Q: The target is a globin-sensor domain-containing protein from Verrucomicrobiota: MWAQRQTLATDPSEWLGGWHPLAAQLGSADGLAALAELTAALRVPPLADLAALRGFLRAYHERILGPVELPAILRAFRHTEHFELRELIAFDVALGTEPALAPLAAASRRVGRAHLETLRPLRDDRFVRRYLAAVEANQAAGWHVLVFGLTLSVYSLPLRQGLMHYAAQTVRGFIQMGVAGRNQDERACRQLFAEALGWAQGAMATALPVEPSLVASR

The starting minibinder is: SLEREFFDLIRRIRRAYLSGGREEELERLIAELRSRFGDPPNREAYDYAERELLELAHKAELLYFAFKYNPEKFRRRLRIISRHVDAAERRA

Computed backbone of the complex, before any changes:
């Protein structure tokens, strides 16, 4: 606990770093199992080299991060901003049948529930308290993407920076797991990471509709 | 007590905020709030007091980030926390 306080975080990425699911799972059996299941579900080759990893990251961005995960984080953020608990719970239940997230479901639920538990001391926050109660009663799963979006709202963290943090930590985790053990070209890995962040920005553009500032543009 | 120190600091923040003209003082007070209460040491892990210290830490973080990123939420959260401080004082 004292070590966690030695340097006060100055931006949301420093504060959010400890809550990212793949950072907690890096090198774990759950993380490796999720990676293997994702490669099968995305119909990409085994991750034998950086070219295969690049193909995996591309498919992940196109089929999971952009169309499912980032919108889910955004929606949870918005439900929390507007105190729409019933809608958040209904969305939580609906995500339980989303095929794109099936390979991640066990890890997502575990990390999401652990993260939500750390928010329990916020006794005055009725939204958090009631969502936690619903998860404890098994009326909601507590998917990590939903808890992450809720946290961005509760702590007033900037949405775009939070979404990019999620994407960046996910890409970093997949690259680290995908090259674990040998034959890393550090320069090539940095280049792959930078390329994948560019895809994440594109995925964010799809998930974040252009706000209509048409009325008061002047 | 730490709770009383927290209450005192919230009152100073509220006063600086309502006075409207001392952004630098408000910034210093918010930084002090986070430094003193954000992520507190676990001194009494096994009793009721620890839960209250964790709640104070979360409240400090809520106010810090709202001050930084969302002025409308800062105003609302400060109002809510101030009400709880006032209610707690009436019991003391």
């Amino acid at each position: 606990m004292w070590a966690q306080r030695q340097t006060l975080a100055t931006d949301p990425s420093e504060w959010l770093g400890g809550w990212h699911p793949l950072a907690a799972q890096l090198g774990s059996a759950d993380g490796l199992a999720a990676l293997a299941e994702l490669t099968a579900a995305l119909r990409v080759p085994p991750l034998a080299d950086l070219a295969a990893l690049r193909g995996f990251l591309r498919a992940y961005h196109e089929r999971i991060l952009g169309p499912v995960e980032l919108p889910a984080i955004l929606r949870a953020f918005r439900h929390t901003e507007h105190f729409e608990l019933r809608e958040l719970i209904a969305f939580d239940v609906a995500l339980g049948t989303e095929p794109a997230l099936a390979p991640l479901a066990a890890a997502s639920r575990r990390v999401g529930r652990a993260h939500l538990e750390t928010l329990r001391p916020l006794r005055d926050d009725r939204f958090v308290r009631r969502y936690l109660a619903a998860v404890e009663a098994n009326q909601a799963a507590g998917w990590h993407v939903l808890v992450f979006g809720l946290t961005l709202s509760v702590y007033s963290l900037p949405l775009r920076q939070g979404l990019m943090h999620y994407a960046a930590q996910t890409v970093r985790g997949f690259i680290q797991m995908g090259v674990a053990g040998r034959n890393q070209d550090e320069r090539a890995c940095r280049q792959l990471f930078a390329e994948a962040l560019g895809w994440a920005q594109g995925a964010m553009a799809t998930a974040l509709p252009v706000e209509p500032s048409l009325v008061a543009s002047r | 007590s730490l709770e009383r120190e927290f209450f005192d600091l919230i009152r100073r923040i509220r006063r600086a905020y309502l006075s409207g003209g001392r952004e630098e003082e408000l910034e210093r007070l918010i930084a002090e709030l986070r430094s003193r209460f954000g992520d507190p040491p676990n001194r009494e892990a096994y009793d009721y007091a620890e839960r209250e210290l964790l709640e104070l830490a979360h409240k400090a973080e809520l106010l810090y980030f709202a001050f930084k990123y969302n002025p409308e939420k800062f105003r609302r959260r400060l109002r809510i926390i101030s009400r709880h401080v006032d209610a707690a004082e009436r019991r003391a």

A: All structures and binding changes here are computer predictions, not laboratory measurements.

Q: The first round is binder Pro40→Lys/Lys73→Tyr. Pro40, in a loop, has no steady contact. Lys73, in helix 5, makes a salt bridge with target Glu81, hydrogen-bonds to Ser153's backbone and rests against Ser156. Gain or loss?

A: A large predicted loss, with no reliable placement of the binder. Losing lysine's charge pairing may matter, but neither mutation is isolated.

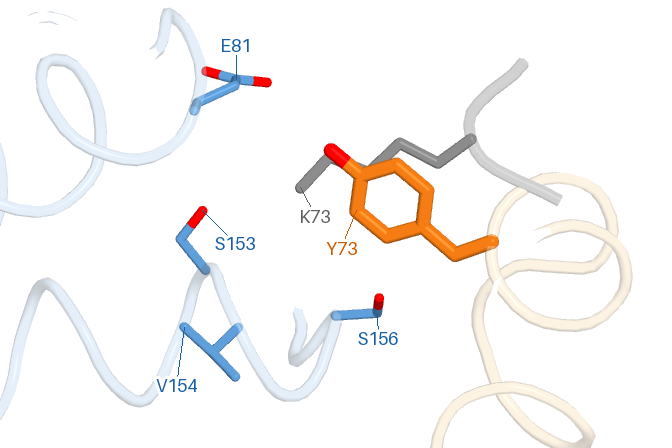
Lys73→Tyr near target Glu81, Ser153 and Ser156, with the old side chain gray, the new orange and target residues blue. Only one of the repeated predictions is pictured each time, with dashes for its possible hydrogen bonds; the description keeps to bonds found in a majority of the models.

Q: Binder Tyr69, in helix 4, lies against target Pro158. Is Tyr69→Phe a downgrade?

A: No, a predicted lateral move. The binder shifts, and phenylalanine meets target Leu8, Leu157 and Pro158. The hydroxyl seems dispensable on this nonpolar patch.

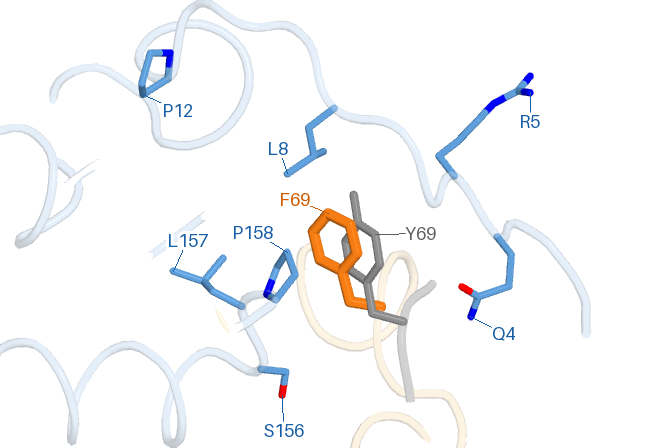
Tyr69→Phe with target Leu8, Leu157 and Pro158.

Q: Would Pro40→Arg, at that free binder loop position, change binding?

A: Essentially not, as modelled. Arginine only grazes target Gly18 and Trp19, probably too lightly to count.

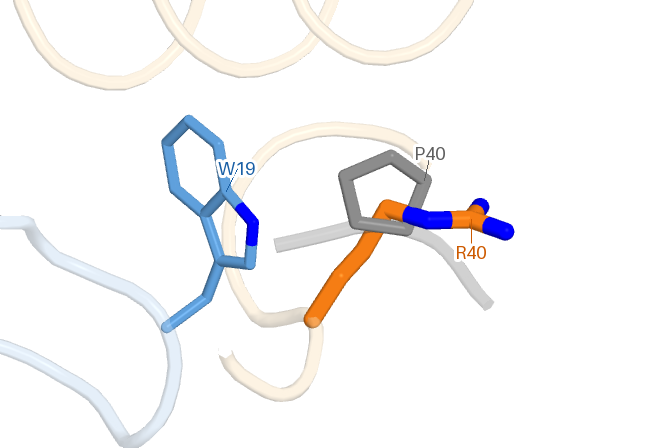
Pro40→Arg near target Trp19, with the old binder overlaid on the new pose.

Q: Binder Arg77, in helix 5, hydrogen-bonds to target Val154's backbone. Is Arg77→Ile a gain or a loss?

A: A predicted wash. Isoleucine cannot make that bond and just brushes target Ser156, so the bond appears optional.

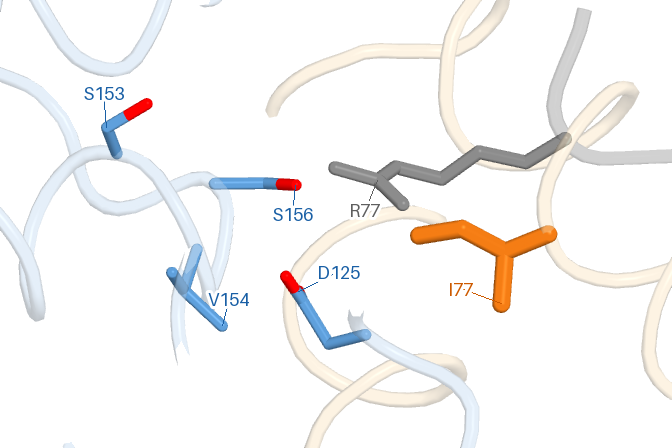
Arg77→Ile with target Ser153, Val154 and Ser156.

Q: Is Pro40→Ala/Lys73→Pro, changing the same loop proline and the lysine paired with target Glu81, a downgrade?

A: Yes, a large predicted one, without a dependable pose. Proline removes the charge and may distort the helix. Since binder position 40 tolerates arginine, suspicion falls on position 73, without proof.

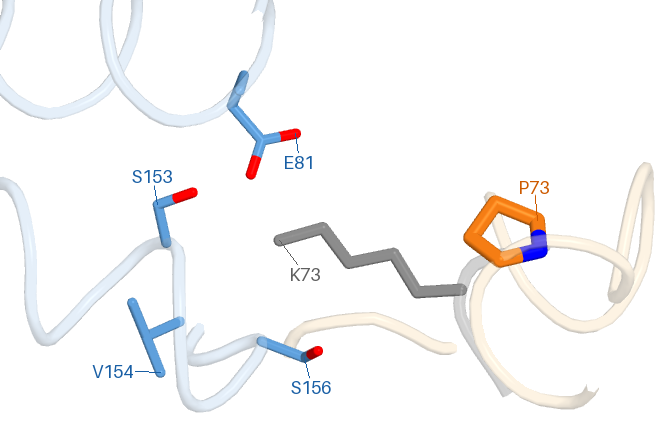
Lys73→Pro near target Glu81 and Ser153, with the variant overlaid on the earlier pose.

Q: In binder helix 4, Leu62 nestles against target Leu122, Val154 and Tyr155, while Ala66 skims Tyr155 and Ser156. Would Leu62→Asn/Ala66→Leu bind differently?

A: Yes, more weakly in the prediction. Asn62 hydrogen-bonds to target Val154's backbone and Leu66 meets Tyr155, but binder His58 slips off target Leu119 and Leu122. A polar amide may suit this greasy patch poorly, though either mutation could be responsible.

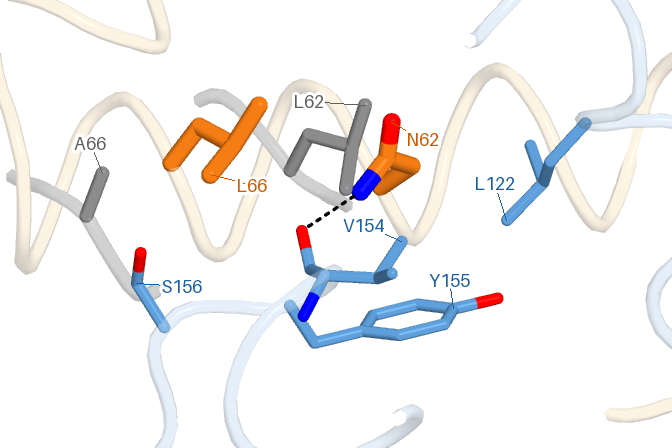
Leu62→Asn/Ala66→Leu with target Leu122, Val154, Tyr155 and Ser156.

Q: Leu62→Tyr/Lys73→Phe replaces that same leucine and the lysine bridging to target Glu81. Gain or loss?

A: A large predicted loss, leaving no trustworthy pose. Crowding at binder position 62 and lost polar bonds at 73 are both plausible causes.

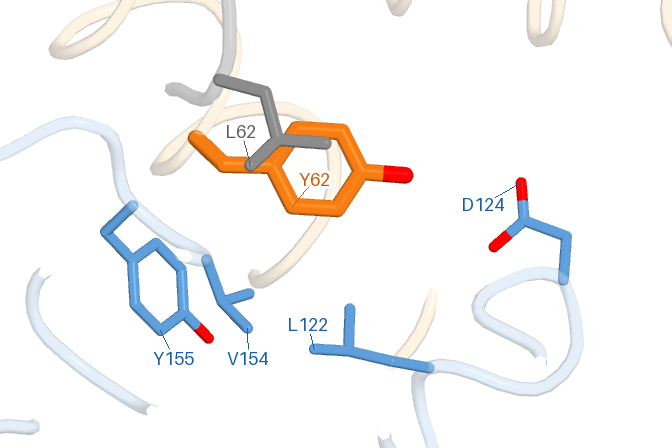
Leu62→Tyr with target Leu122, Val154 and Tyr155.

Q: Is Tyr69→Gly, removing the binder's ring beside target Pro158, a downgrade?

A: Yes, a severe one as computed, and the binder's placement becomes uncertain. Glycine offers no side chain for packing and probably loosens the helix.

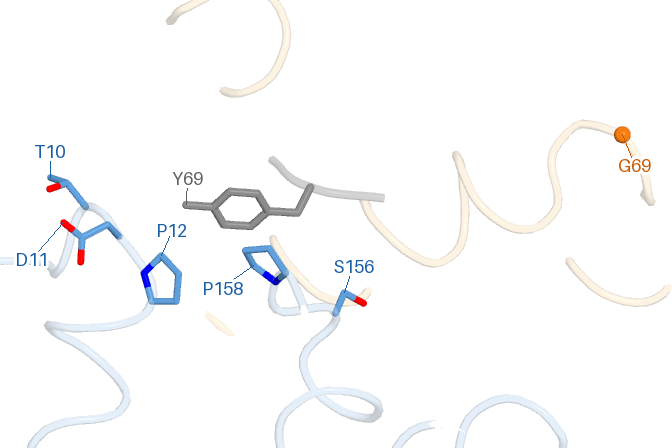
Tyr69→Gly near target Ser156 and Pro158, with the variant overlaid on the earlier pose.

Q: Binder Asp39, in the loop, has no lasting contact. Would Asp39→Gly change binding?

A: Yes, it is predicted to bind more strongly, and becomes the template. Gly39 hardly reaches target Trp19, but the pose shifts: binder Pro40's backbone hydrogen-bonds to Trp19, and binder Tyr46 packs against that ring and bonds to target Thr118's backbone. Glycine's flexibility may let the loop settle closer.

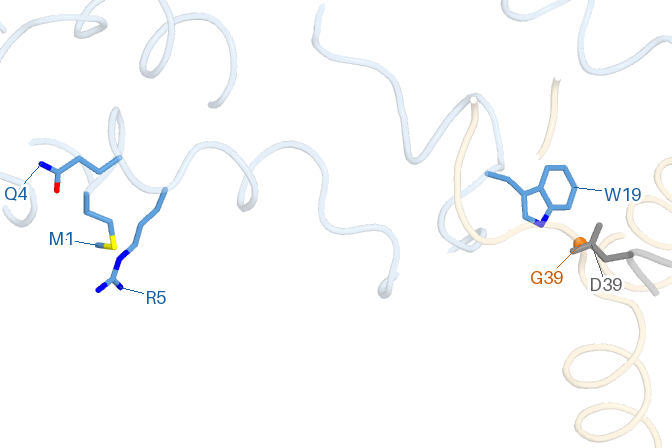
Asp39→Gly with target Arg5 and Trp19.

Q: Binder His58, in helix 4, touches target Trp19, Leu119, Pro121 and Leu122, and hydrogen-bonds to Tyr155 and Thr118's backbone. Is His58→Leu a gain or a loss?

A: Neither, by prediction. Leucine packs against target Leu119, Pro121, Leu122 and Tyr155, while the new bonds from binder Pro40 and Tyr46 disappear. Nonpolar packing perhaps compensates.

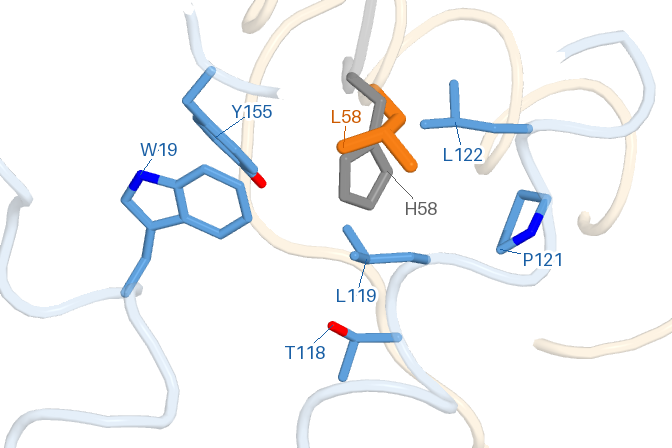
His58→Leu with target Trp19, Thr118, Leu119, Pro121, Leu122 and Tyr155.

Q: Binder Arg51, in helix 4, grazes target Pro121. Is Arg51→Glu a downgrade?

A: No, a sideways step in the model. Glutamate forms a salt bridge with target Arg123, but such a pairing at the interface's edge may add little.

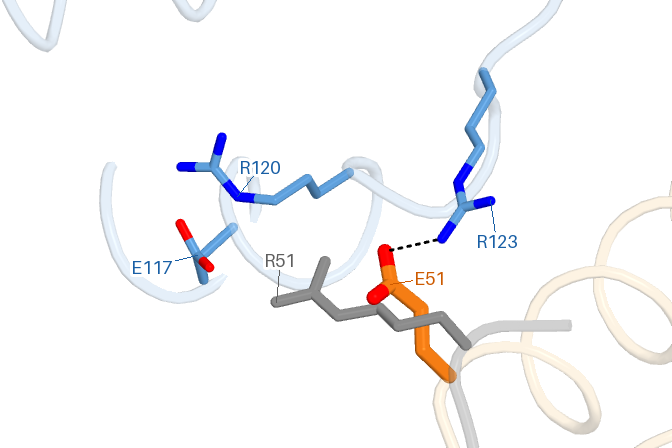
Arg51→Glu with target Glu117, Arg120 and Arg123.

Q: Binder loop residue Pro41 brushes target Gly18 and Trp19, and Tyr69 now lies on Leu157 and Pro158. Would Pro41→Met/Tyr69→Leu bind differently?

A: Yes, far more weakly, as predicted. Met41 meets target Trp19, and Leu69 trades Pro158 for Leu8 and a backbone bond to Arg5. Binder Pro40 loses its bond to Trp19. Either a reshaped loop or the missing ring could be the cause.

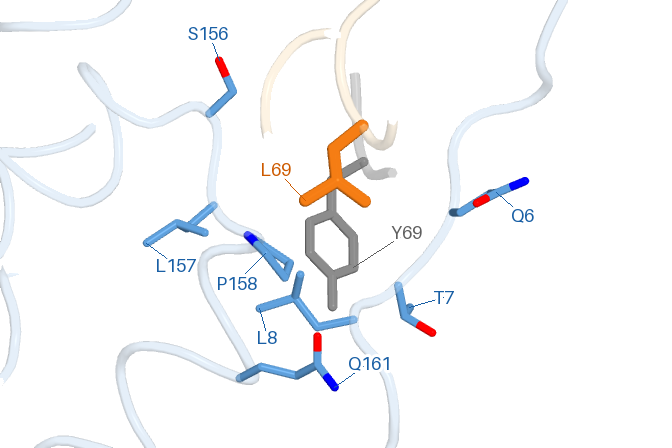
Tyr69→Leu with target Leu8, Leu157 and Pro158.

Q: Binder Arg43, in helix 3, lightly touches target Gly18, Trp19, Ala114 and Thr118. Is Arg43→Met a gain or a loss?

A: A predicted loss. Methionine settles on target Trp19, while binder Pro40 and Tyr46 lose their hydrogen bonds. His58→Leu loses those too without penalty, so the contacts do not fully explain this.

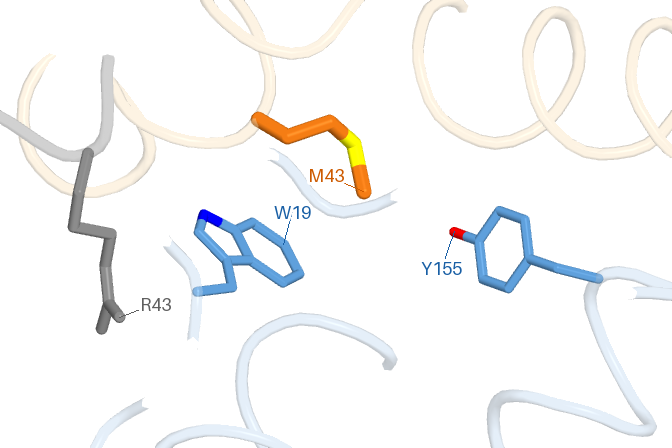
Arg43→Met near target Trp19 and Tyr155, with the old binder overlaid on the new pose.

Q: Binder Glu55, in helix 4, forms a salt bridge with target Arg123 and sits near the like-charged Asp124. Is Glu55→Lys a downgrade?

A: Yes, a large predicted one. Lysine only skims target Pro121, and binder Tyr46 leaves Thr118. The charge reversal probably turns attraction to Arg123 into repulsion.

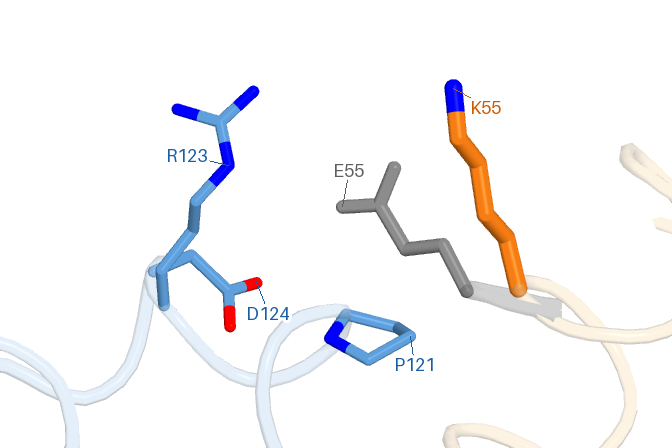
Glu55→Lys with target Pro121, Arg123 and Asp124.

Q: Binder Pro40 now packs against and bonds to target Trp19, and Phe65, in helix 4, covers Trp15, Leu16, Tyr155 and Leu157. Would Pro40→His/Phe65→Val change binding?

A: Yes, modelled binding is far weaker. His40 makes no stable contact, and Val65 keeps only target Leu157. Valine looks too small for that hydrophobic patch, though the mutations' effects cannot be separated.

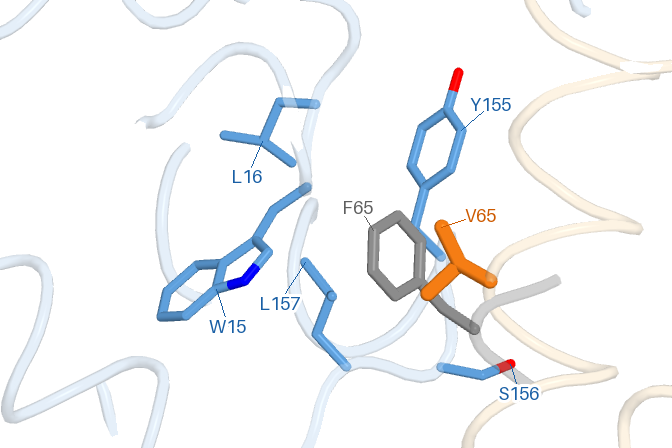
Phe65→Val with target Trp15, Leu16, Tyr155 and Leu157.

Q: Leu62→Phe changes only the binder residue against target Leu122, Val154 and Tyr155. Gain or loss?

A: A large predicted loss. Phenylalanine touches the same residues, so the contacts give no explanation. Its rigid ring may fit less well than leucine.

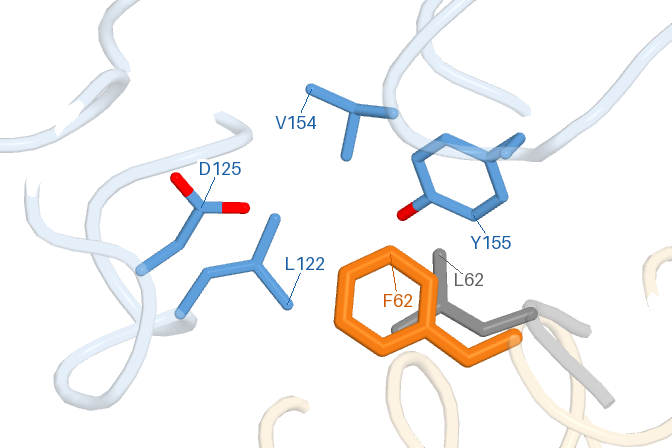
Leu62→Phe with target Leu122, Val154 and Tyr155.

Q: Is Glu55→His, replacing the binder's salt bridge to target Arg123, a downgrade?

A: Yes, in the prediction, though milder than lysine. Histidine packs against target Pro121 and Arg123 and hydrogen-bonds to the latter. That suggests negative charge suits this position best, neutral less and positive least.

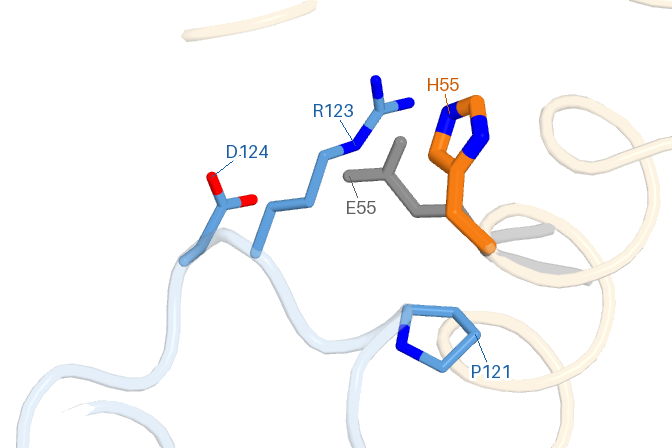
Glu55→His with target Pro121, Arg123 and Asp124.

Q: Binder Tyr69 rests on target Leu157 and Pro158, while Arg77 now pairs with Asp125 and bonds to Val154's backbone. Would Tyr69→Phe/Arg77→Tyr bind differently?

A: Yes, more strongly as predicted, making it the template. Phe69 lies against target Arg5 and Pro158, and Tyr77 keeps the Val154 bond. In the shifted pose, binder Glu55 packs against target Arg123 and binder Ile80 against Asp124, perhaps a snugger fit. Phe69 alone is neutral on the starting template, but neither mutation is isolated on this one.

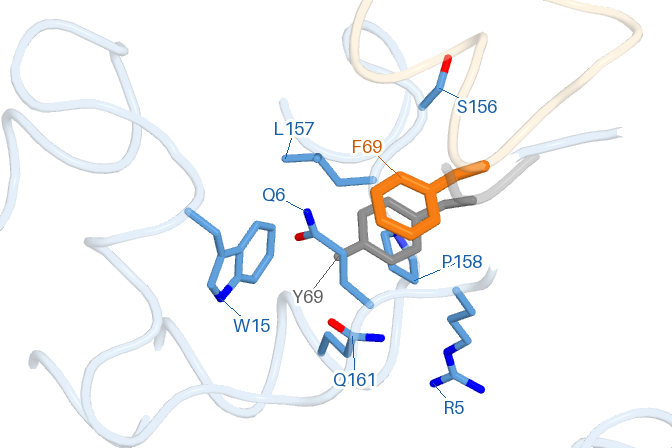
Tyr69→Phe with target Arg5, Leu157 and Pro158.

Q: Which design is best overall?

A: The one carrying Asp39→Gly/Tyr69→Phe/Arg77→Tyr, predicted to bind far better than the start, with a confidently modelled interface: SLEREFFDLIRRIRRAYLSGGREEELERLIAELRSRFGGPPNREAYDYAERELLELAHKAELLYFAFKFNPEKFRRYLRIISRHVDAAERRA

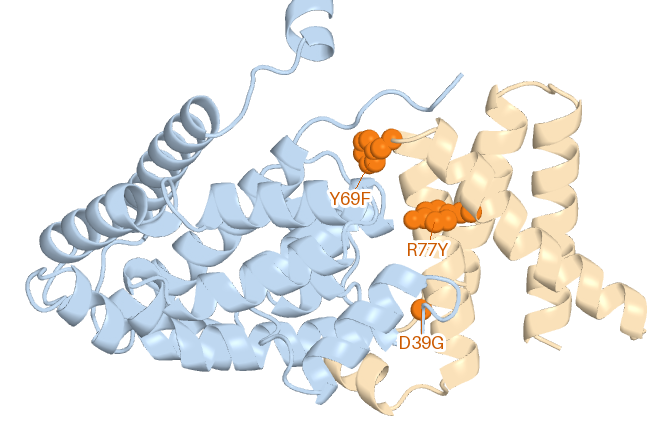
The final complex, target pale blue and binder pale orange, with changed side chains as orange spheres.

Q: What does this target want from a binder?

A: The predictions favor a well-fitted nonpolar face on binder helix 4: leucine at 62 against target Leu122, Val154 and Tyr155, an aromatic ring at 69 beside Pro158, and probably phenylalanine at 65 over Trp15 and Leu16. Binder position 58 accepts histidine or leucine.

Around that core, they favor binder Glu55 facing target Arg123, and probably Lys73 facing Glu81, although that lysine is never changed alone. Binder Gly39 and Arg43 suit the region around target Trp19 and Thr118. Binder position 51 tolerates either charge, and tyrosine at 77 does well alongside Phe69.

They argue against rings at binder position 62, glycine at 69, methionine at 43 and giving up the negative charge at 55. An added salt bridge or contact does not by itself improve predicted binding.